Reshaping a nanobody against an anti-sigma factor antagonist

An arginine stood out from a helix of the target, placing a long, positively charged side chain beside a patch of leucine and valine. The target was an anti-sigma factor antagonist from Pseudonocardiaceae, and the binder was a nanobody modelled against this largely helical surface. All structures and outcomes described here were computed from models of the interface, not measured.

The target sequence was: MDFRGCTPYEEHPMSTDVFHDEELVSVDVSREADVVVVRVTGELDMSTLEPVERAVWQELAADPRGLVVDMRDVTFCGSTGLRLLVQARQRATSTRAGFRVVTAMNPTVSRVLEISGLDTVFEQCESVSDAVRELTAAA

The starting nanobody was: QVQLQESGGGLVQPGGSLRLSCAASGDTFDDAILGWYRQSPGKQRELVATIFDNGPPVHVYSVKGRFTISRENAKNAWYLQMNSLKPEDTGVYYCHAFSRNDRPSWGQGTQVTVSS

Predicted starting complex, target first:
């Protein structure tokens, strides 16, 4: 994993379970019409996988109507990130949940999907709104 | 740079089986996406199946239940077991490998012909 050109700044010391200000990935979870949206920002690879994977598995365990993985702000996606997407899709399918990836022409993500051939496997959307609409309109 | 070599193609009747093998020479594929593609006459190359170092395999809908991708890390090889073959499976099959944002590697292709 290559360090990006930014130098992280520690905002202030913490007195409990240490939360380091230096983050290469952040995860945001929201719900819209019984569809769970997991938004990933930053780098997605072996060193950053755990918090993303944990969020995805926790939300899928609640048997949502669908799962959207929002990759619009992903700045790096390695094979480990693609593997997570495949695993999430297969688990969603096994519980009859819908699955969508929001790429919105993010070249970082689109390129690795094309090179791996997975662009033909995942249903990709330009926006979360489109993804949620597709997952809630399916009869 | 990795070189890939396919084997196992041939002529088979509908309903028959073939097993394709891909052997890689050069560096190992510790964190690679390995796959099989095919190209039918007059069509673009399309994904058939993909497998990761650690995770479930992926098969496209048209081959699900009939084809199985697998890998053998000790031999630096991966395979495509093709059962219940249909004429529409006819084409040139290519093995494919991609890792660490390197350029993907392709084999030269092996012909599979399903004909009565």
């Amino acid at each position: 994993m290559d360090f990006r050109g930014c130098t992280p700044y520690e905002e202030h010391p913490m007195s409990t379970d240490v939360f380091h200000d230096e983050e290469l990935v952040s995860v945001d979870v929201s719900r819209e019409a019984d569809v769970v949206v997991v938004r990933v920002t930053g780098e997605l690879d072996m060193s950053t996988l755990e918090p993303v994977e944990r969020a995805v598995w926790q939300e899928l365990a609640a048997d949502p109507r669908g799962l959207v993985v929002d990759m619009r702000d992903v700045t790096f996606c390695g094979s480990t990130g693609l593997r997570l997407l495949v695993q999430a899709r297969q688990r969603a399918t096994s519980t009859r949940a819908g699955f969508r990836v929001v790429t919105a022409m993010n070249p970082t993500v689109s390129r690795v999907l094309e090179i791996s051939g997975l662009d033909t496997v995942f249903e990709q959307c330009e926006s979360v709104s489109d993804a949620v609409r597709e997952l809630t309109a399916a009869a | 740079q990795v070189q890939l070599q396919e084997s196992g193609g041939g002529l088979v009747q509908p309903g028959g089986s073939l097993r394709l093998s891909c052997a890689a020479s050069g560096d190992t594929f510790d964190d690679a996406i390995l796959g099989w593609y095919r190209q039918s006459p007059g069509k673009q190359r399309e994904l058939v199946a993909t497998i990761f170092d650690n995770g479930p395999p992926v098969h496209v809908y048209s081959v699900k239940g009939r084809f199985t991708i697998s890998r053998e890390n000790a031999k630096n090889a991966w395979y495509l077991q093709m059962n219940s073959l249909k004429p529409e499976d006819t084409g040139v099959y290519y093995c494919h490998a991609f890792s660490r944002n390197d350029r993907p590697s392709w084999g030269q292709g092996t012909q599979v012909t399903v004909s009565s």

Residues were numbered sequentially along each chain, without an antibody numbering scheme. In the starting model, the binder's CDR2 loop lay along the helix bearing that arginine, target R83, while CDR1 met target S79 and S116. From the binder's framework, Y37 hydrogen-bonded to the backbone of target S116 and G117, and L47 rested against G117. In CDR3, binder H96, F98 and P104 gathered around target I115. Each variant was made from, and compared with, the best design so far, called the baseline.

The first variant carried D31->I in the binder's CDR1, where aspartate had hydrogen-bonded to target S79 through both backbone and side chain. The change was predicted to be very harmful. No reliable binding arrangement emerged, so new contacts could not be assigned. An isoleucine side chain cannot form hydrogen bonds, and it may have suited this polar spot poorly.

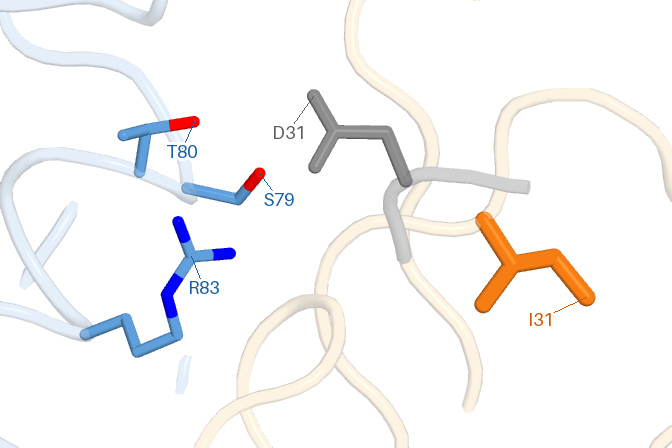
Binder D31->I near target S79, T80 and R83, with the variant laid onto the earlier pose, the old side chain in gray, the new one in orange and target residues in blue. Only one of the repeated predictions is pictured each time, with dashes for its possible hydrogen bonds; a bond that most other predictions lack is treated as absent in the text.

In CDR2, F52->P replaced a binder phenylalanine that lay against target L82, R83 and V86. This variant scored far below the baseline, and its placement on the target became uncertain. Proline removes the broad aromatic surface and constrains the backbone, and either effect could have unsettled the loop.

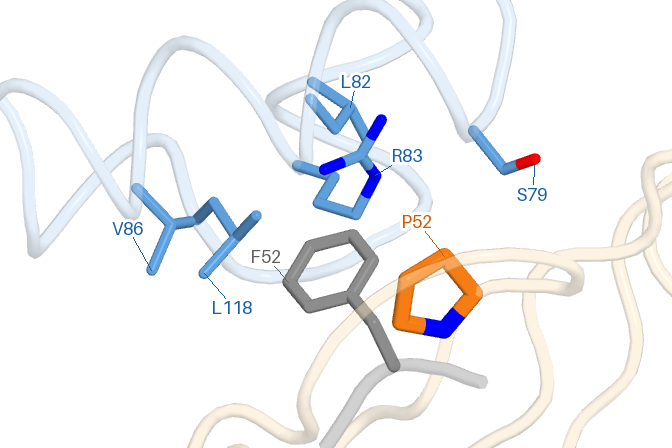
Binder F52->P with target S79, L82, R83, V86 and L118.

Nearby, N54->S altered a binder residue whose backbone hydrogen-bonded to target R83. The change was predicted to be harmless but brought no gain, so it was not kept. Serine also formed a hydrogen bond with R83, suggesting that one small, neutral polar residue could stand in for another.

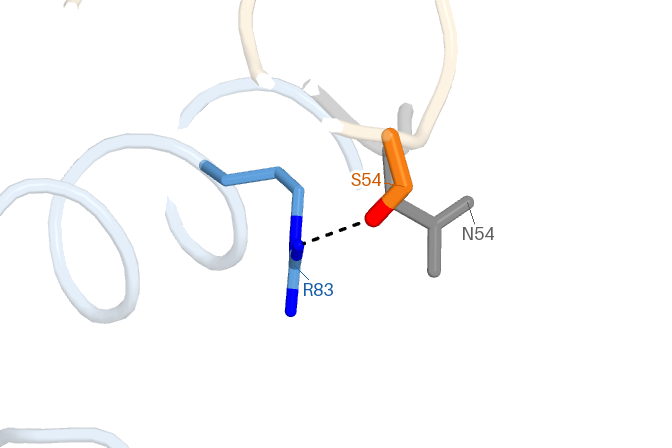
Binder N54->S beside target R83.

With D31->Y, the binder aspartate bonded to target S79 became a large aromatic residue. The predicted effect was negative. Tyrosine found no lasting partner, and the nanobody shifted. Binder F52 gained contact with target S79, but binder L47 left target G117, and binder P56 and P57 parted from target Q90. Both replacements at position 31 suggested that a bulkier, less polar side chain fitted badly.

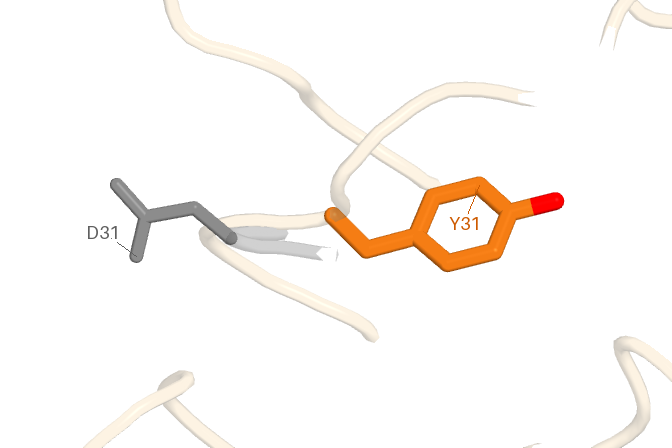
Binder D31->Y, with the old binder laid onto the new pose and no target residue near enough to draw.

The change F52->L put leucine in place of the binder ring that covered target L82, R83 and V86. It was predicted to be harmful. Leucine touched target S79 and L82 but reached neither R83 nor V86. Despite some new contacts elsewhere, the binder's backbone hydrogen bonds to target R83 and Q90 disappeared. Hydrophobic character alone was apparently insufficient without the ring's reach and shape.

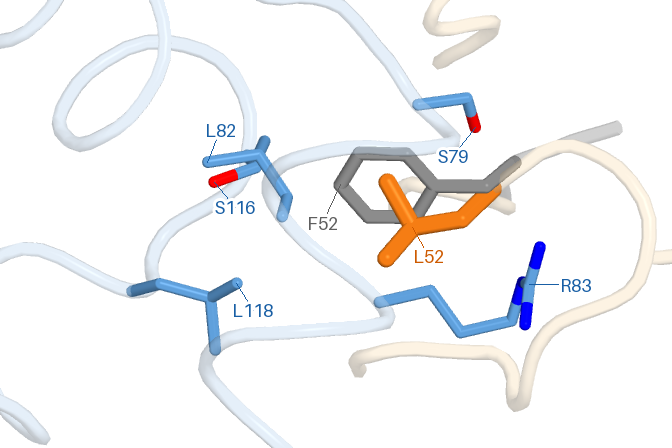
Binder F52->L with target S79, L82, R83, S116 and L118, the old binder laid onto the new pose.

Further along CDR2, V58->M lengthened a binder side chain nestled against target V86 and V121. The predicted effect was strongly negative, and the model no longer settled on a trustworthy complex. Long, unbranched methionine may have fitted poorly where compact valine had sat.

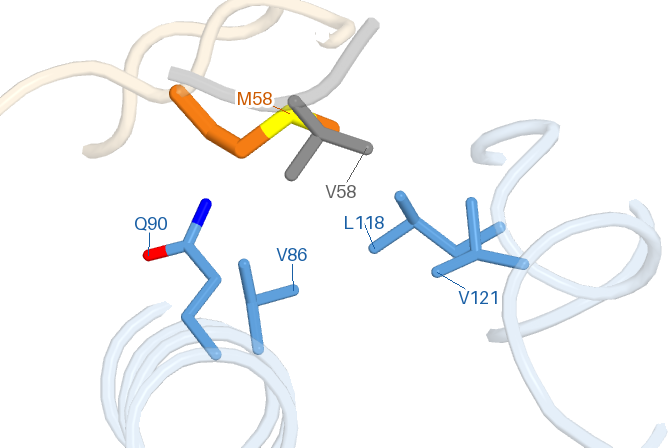
Binder V58->M with target V86, Q90, L118 and V121.

In CDR1, I33->V trimmed a binder residue touching target S79 and S116. The variant scored about level with the baseline and was set aside. Valine kept only the S79 contact, binder F98 picked up target S116, and binder P57 lost its backbone hydrogen bond to target Q90. The gains and losses may have roughly cancelled.

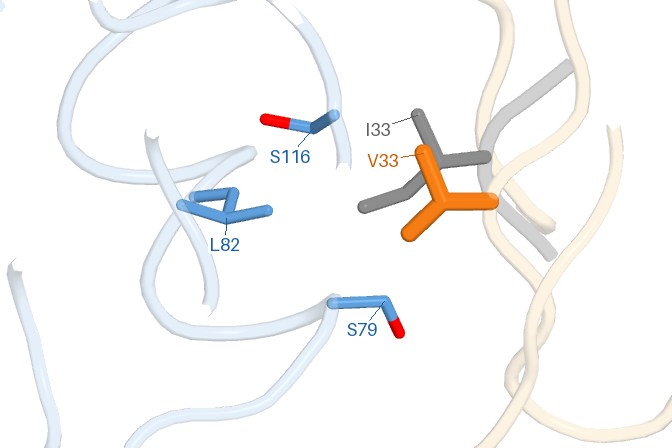
Binder I33->V with target S79, L82 and S116.

The change G55->T added a side chain to a CDR2 glycine that only grazed target R83 and Q87. It was predicted to be severely harmful, leaving no dependable pose. The glycine's faint contacts did not explain so large an effect. Glycine can adopt backbone angles that are unfavorable for threonine, and the loop may have needed them to turn.

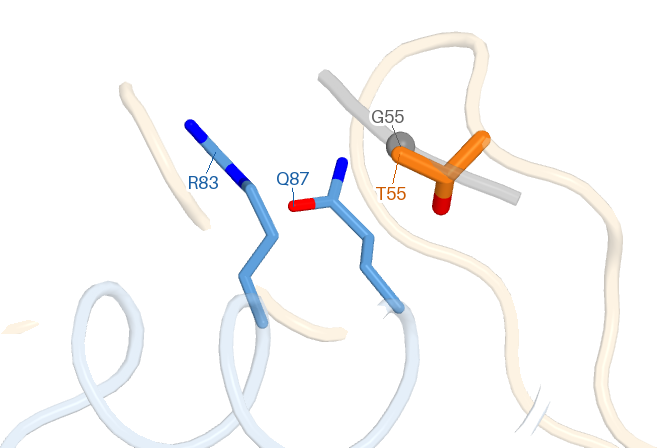
Binder G55->T near target R83 and Q87.

At the adjacent position, P56->T replaced a binder proline resting against target Q87 and Q90. This change was predicted to be helpful, and the variant became the baseline. Threonine itself only brushed the helix, but binder D53 formed a salt bridge with target R83. Meanwhile, binder D31 lost a hydrogen bond to target S79, binder N54 lost one to target R83, and binder I33 left target S116. The benefit may have been indirect, with the loop, freed of a proline, bringing an acidic side chain to the arginine.

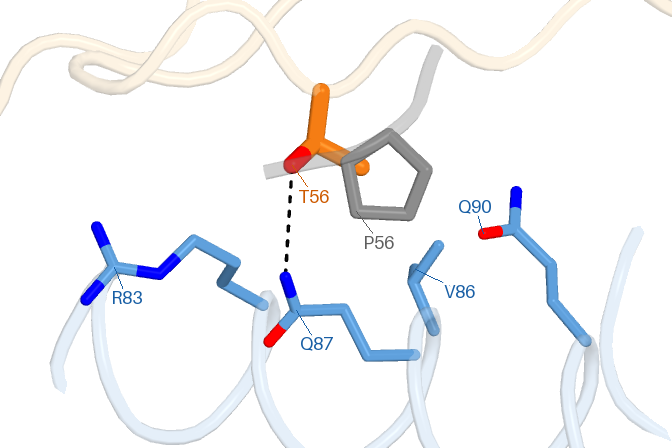
Binder P56->T with target R83, V86, Q87 and Q90.

The next variant combined N54->S in CDR2 with H96->F in CDR3. Binder N54 now leaned on target R83, while binder H96 hydrogen-bonded to the backbone of target I115. The pair scored below the baseline and was dropped. Serine still touched R83 and phenylalanine lay against I115, but the nanobody shifted. Binder Y37 lost its hydrogen bonds to the target backbone, and binder D31 approached the like-charged target D45. Since the serine had been harmless earlier, the loss of histidine's hydrogen bond was the likelier cause, although H96->F was never tested alone.

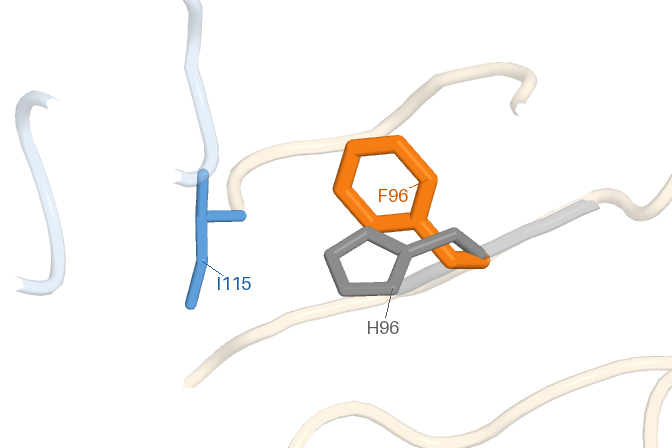
Binder H96->F beside target I115, with the old binder laid onto the new pose.

The changes P57->T and V58->L also came together. Binder P57 had hydrogen-bonded through its backbone to target Q90, and binder V58 now contacted target V86, L118 and V121. The predicted effect was positive, and both were carried forward. Threonine preserved the backbone bond, and leucine sat against V86 and V121. Binder I33 also gained contact with target L82, as did binder T56 with target Q87. Branched leucine may have suited the patch better than methionine had, or removing another proline may have let the loop settle, but the two contributions could not be separated.

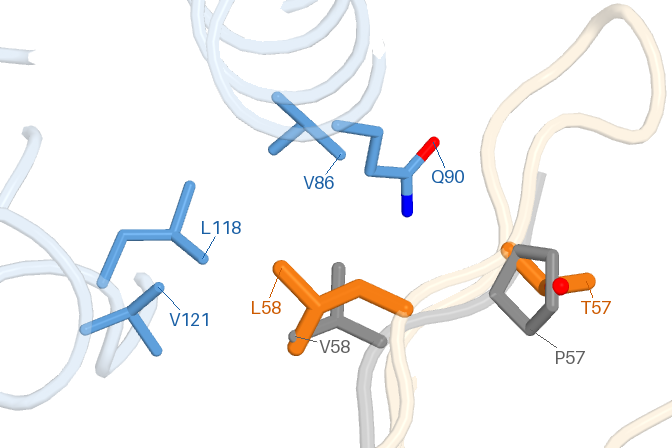
Binder P57->T and V58->L with target V86, Q90, L118 and V121.

In this baseline, binder T56 touched target R83 and Q87 and hydrogen-bonded to the latter. The change T56->N exchanged it for another polar residue. The variant scored far below the baseline, with no credible placement on the target. Polarity alone seemed not to be enough, perhaps because asparagine lacks threonine's short, branched shape and holds its polar group farther out.

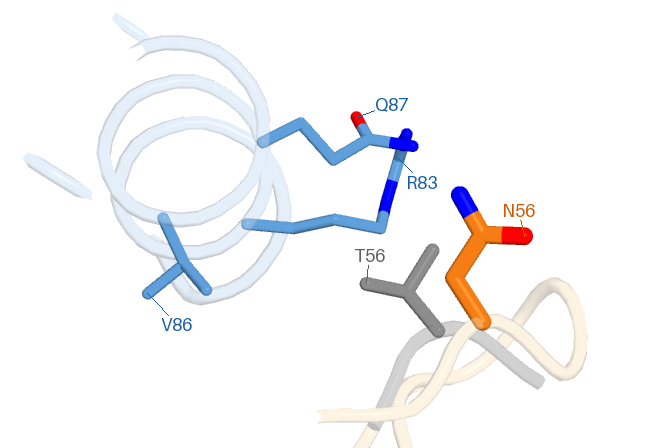
Binder T56->N with target R83, V86 and Q87.

Another variant paired T56->I with R103->I. The first change removed the same binder threonine, and the second removed a CDR3 arginine lying near the like-charged target R111. Together they were predicted to be very harmful. Binder I56 still touched target R83 and Q87 but lacked the hydrogen bond, and binder I103 made no consistent contact. Losing the hydroxyl was a plausible cause, although the change at 103 could have contributed despite removing an apparent repulsion.

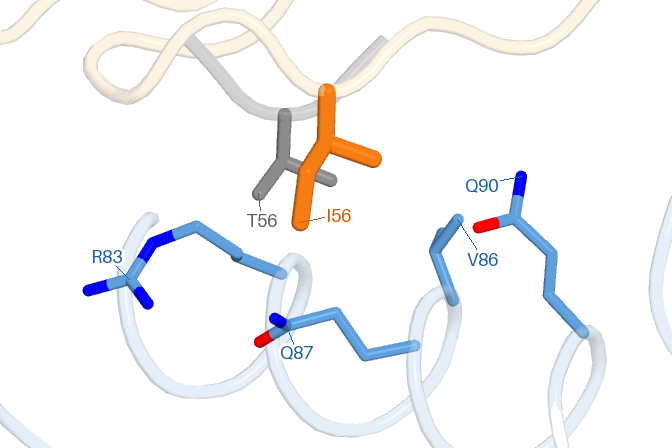
Binder T56->I with target R83, V86, Q87 and Q90.

The change N54->D gave a negative charge to the binder residue lying against target R83. This variant scored above the baseline and replaced it. Aspartate kept the contact and added a salt bridge to R83, while binder D31 lost its backbone hydrogen bond to target S79 and binder T56 sat less closely against target Q87. Because aspartate and asparagine are nearly the same size, and neutral serine had brought no gain, charge pairing was the likely reason.

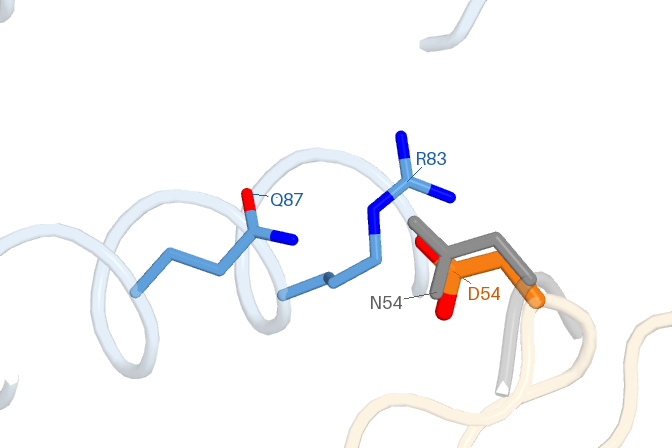
Binder N54->D with target R83 and Q87.

In CDR3, F98->L reduced a binder side chain that contacted target V112, I115 and S116. The change was predicted to be helpful and was kept. Leucine retained I115 and S116, binder P104 drew away from target I115, and the salt bridge between binder D53 and target R83, which had lapsed, returned. The local contacts did not explain the gain, though a smaller side chain may have let the whole nanobody seat better.

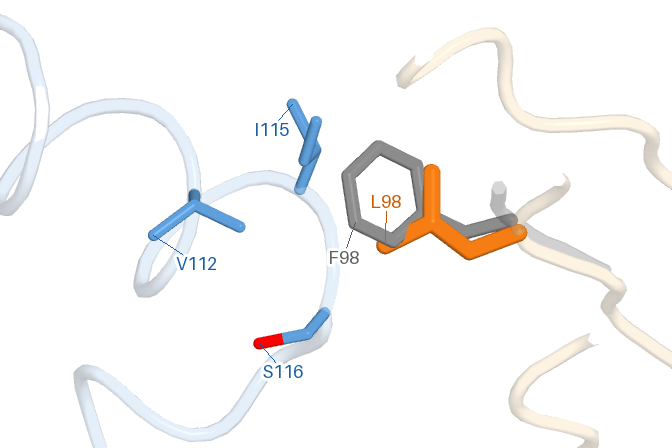
Binder F98->L with target V112, I115 and S116.

With D54->F, an aromatic ring replaced the binder aspartate that lay against target R83 and paired with its charge. The predicted effect was large and negative. Phenylalanine spread across target R83, V86 and Q87, but the salt bridge was gone and the binder moved. Binder F52 lost target L82, and binder T56 lost its hydrogen bond to target Q87. Broader contact at one position apparently could not repay the lost charge and displaced neighbors.

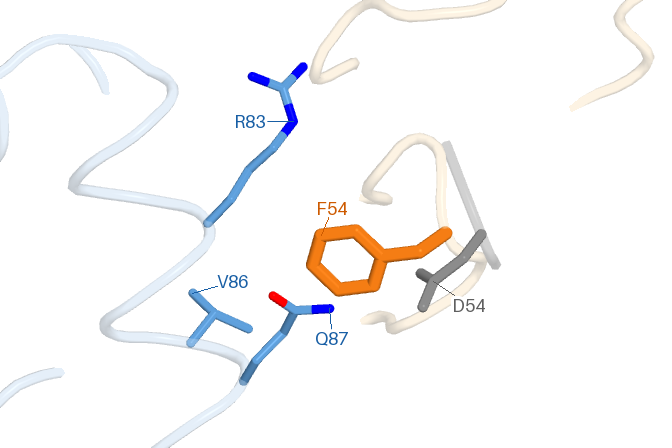
Binder D54->F with target R83, V86 and Q87, the old binder laid onto the new pose.

The change D30->S removed a charge from a CDR1 residue that had no persistent contact with the target. Its predicted effect was neutral, and the baseline stood. Serine found no partner either, consistent with a position outside the interface.

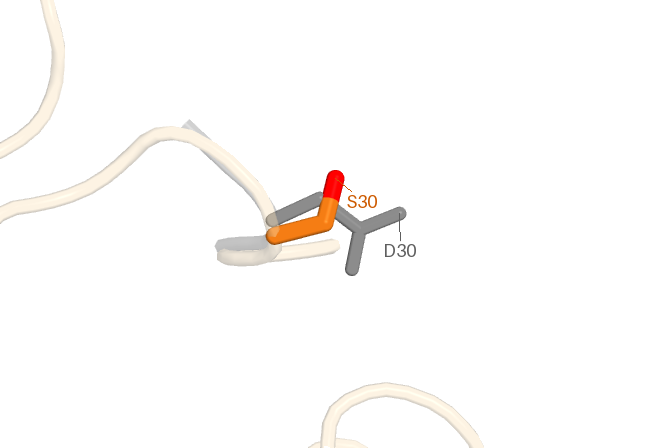
Binder D30->S, with no target residue near enough to draw.

The change F52->Y added a hydroxyl to the binder ring lying against target L82, R83 and V86. The variant scored far below the baseline and could not be placed with confidence. The hydroxyl may have been crowded, or buried without a partner, in this hydrophobic patch. Taken with proline and leucine, the result suggested a close fit to phenylalanine.

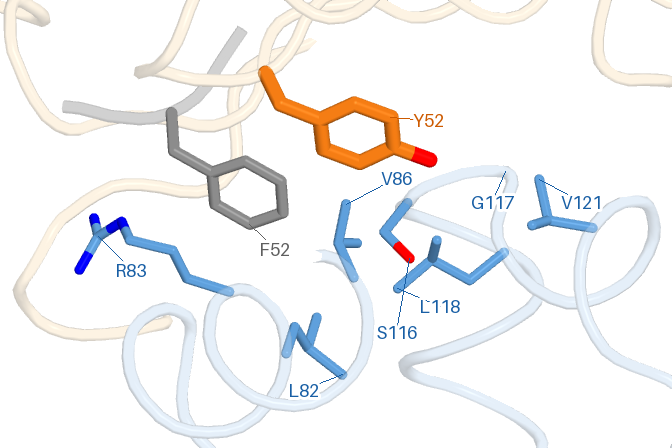
Binder F52->Y with target L82, R83, V86, S116, G117, L118 and V121.

The best design overall carried N54->D, P56->T, P57->T, V58->L and F98->L. It scored far above the starting nanobody, and its interface was predicted with confidence.

Its sequence was: QVQLQESGGGLVQPGGSLRLSCAASGDTFDDAILGWYRQSPGKQRELVATIFDDGTTLHVYSVKGRFTISRENAKNAWYLQMNSLKPEDTGVYYCHALSRNDRPSWGQGTQVTVSS

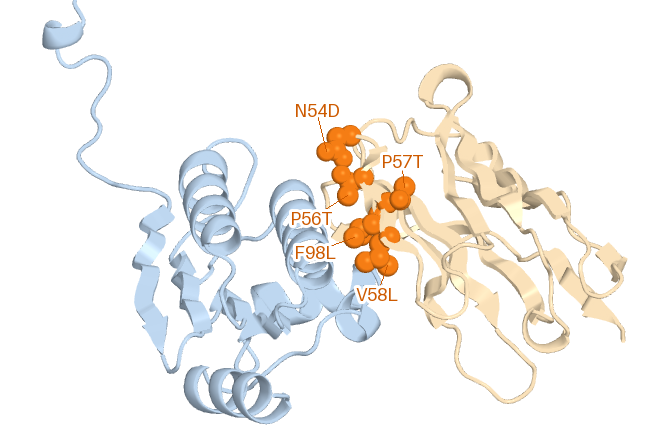
The whole final complex, with the target in pale blue, the binder in pale orange and the side chains that differ from the start as orange spheres.

Against this target, the predictions favored a binder whose CDR2 matched both the charge and the hydrophobic face of the R83 helix. That meant aspartates at binder positions 53 and 54 to pair with target R83, phenylalanine at 52 to cover target L82, R83 and V86, and a branched aliphatic residue at 58 against target V86 and V121. They also favored glycine at binder position 55 and threonine at 56, which hydrogen-bonded to target Q87, while binder position 57 met target Q90 through its backbone.

Across the rest of the site, the favored design hydrogen-bonded to the backbone of target I115 to G117 through binder Y37 and H96. It placed aliphatic side chains at binder positions 33, 47 and 98, and paired binder D102 with target R111. The predictions argued against bulky, less polar residues at binder positions 31 and 54, methionine at 58, and the replacements tried for binder F52, G55 and T56, where even a chemically similar side chain could carry a large predicted cost.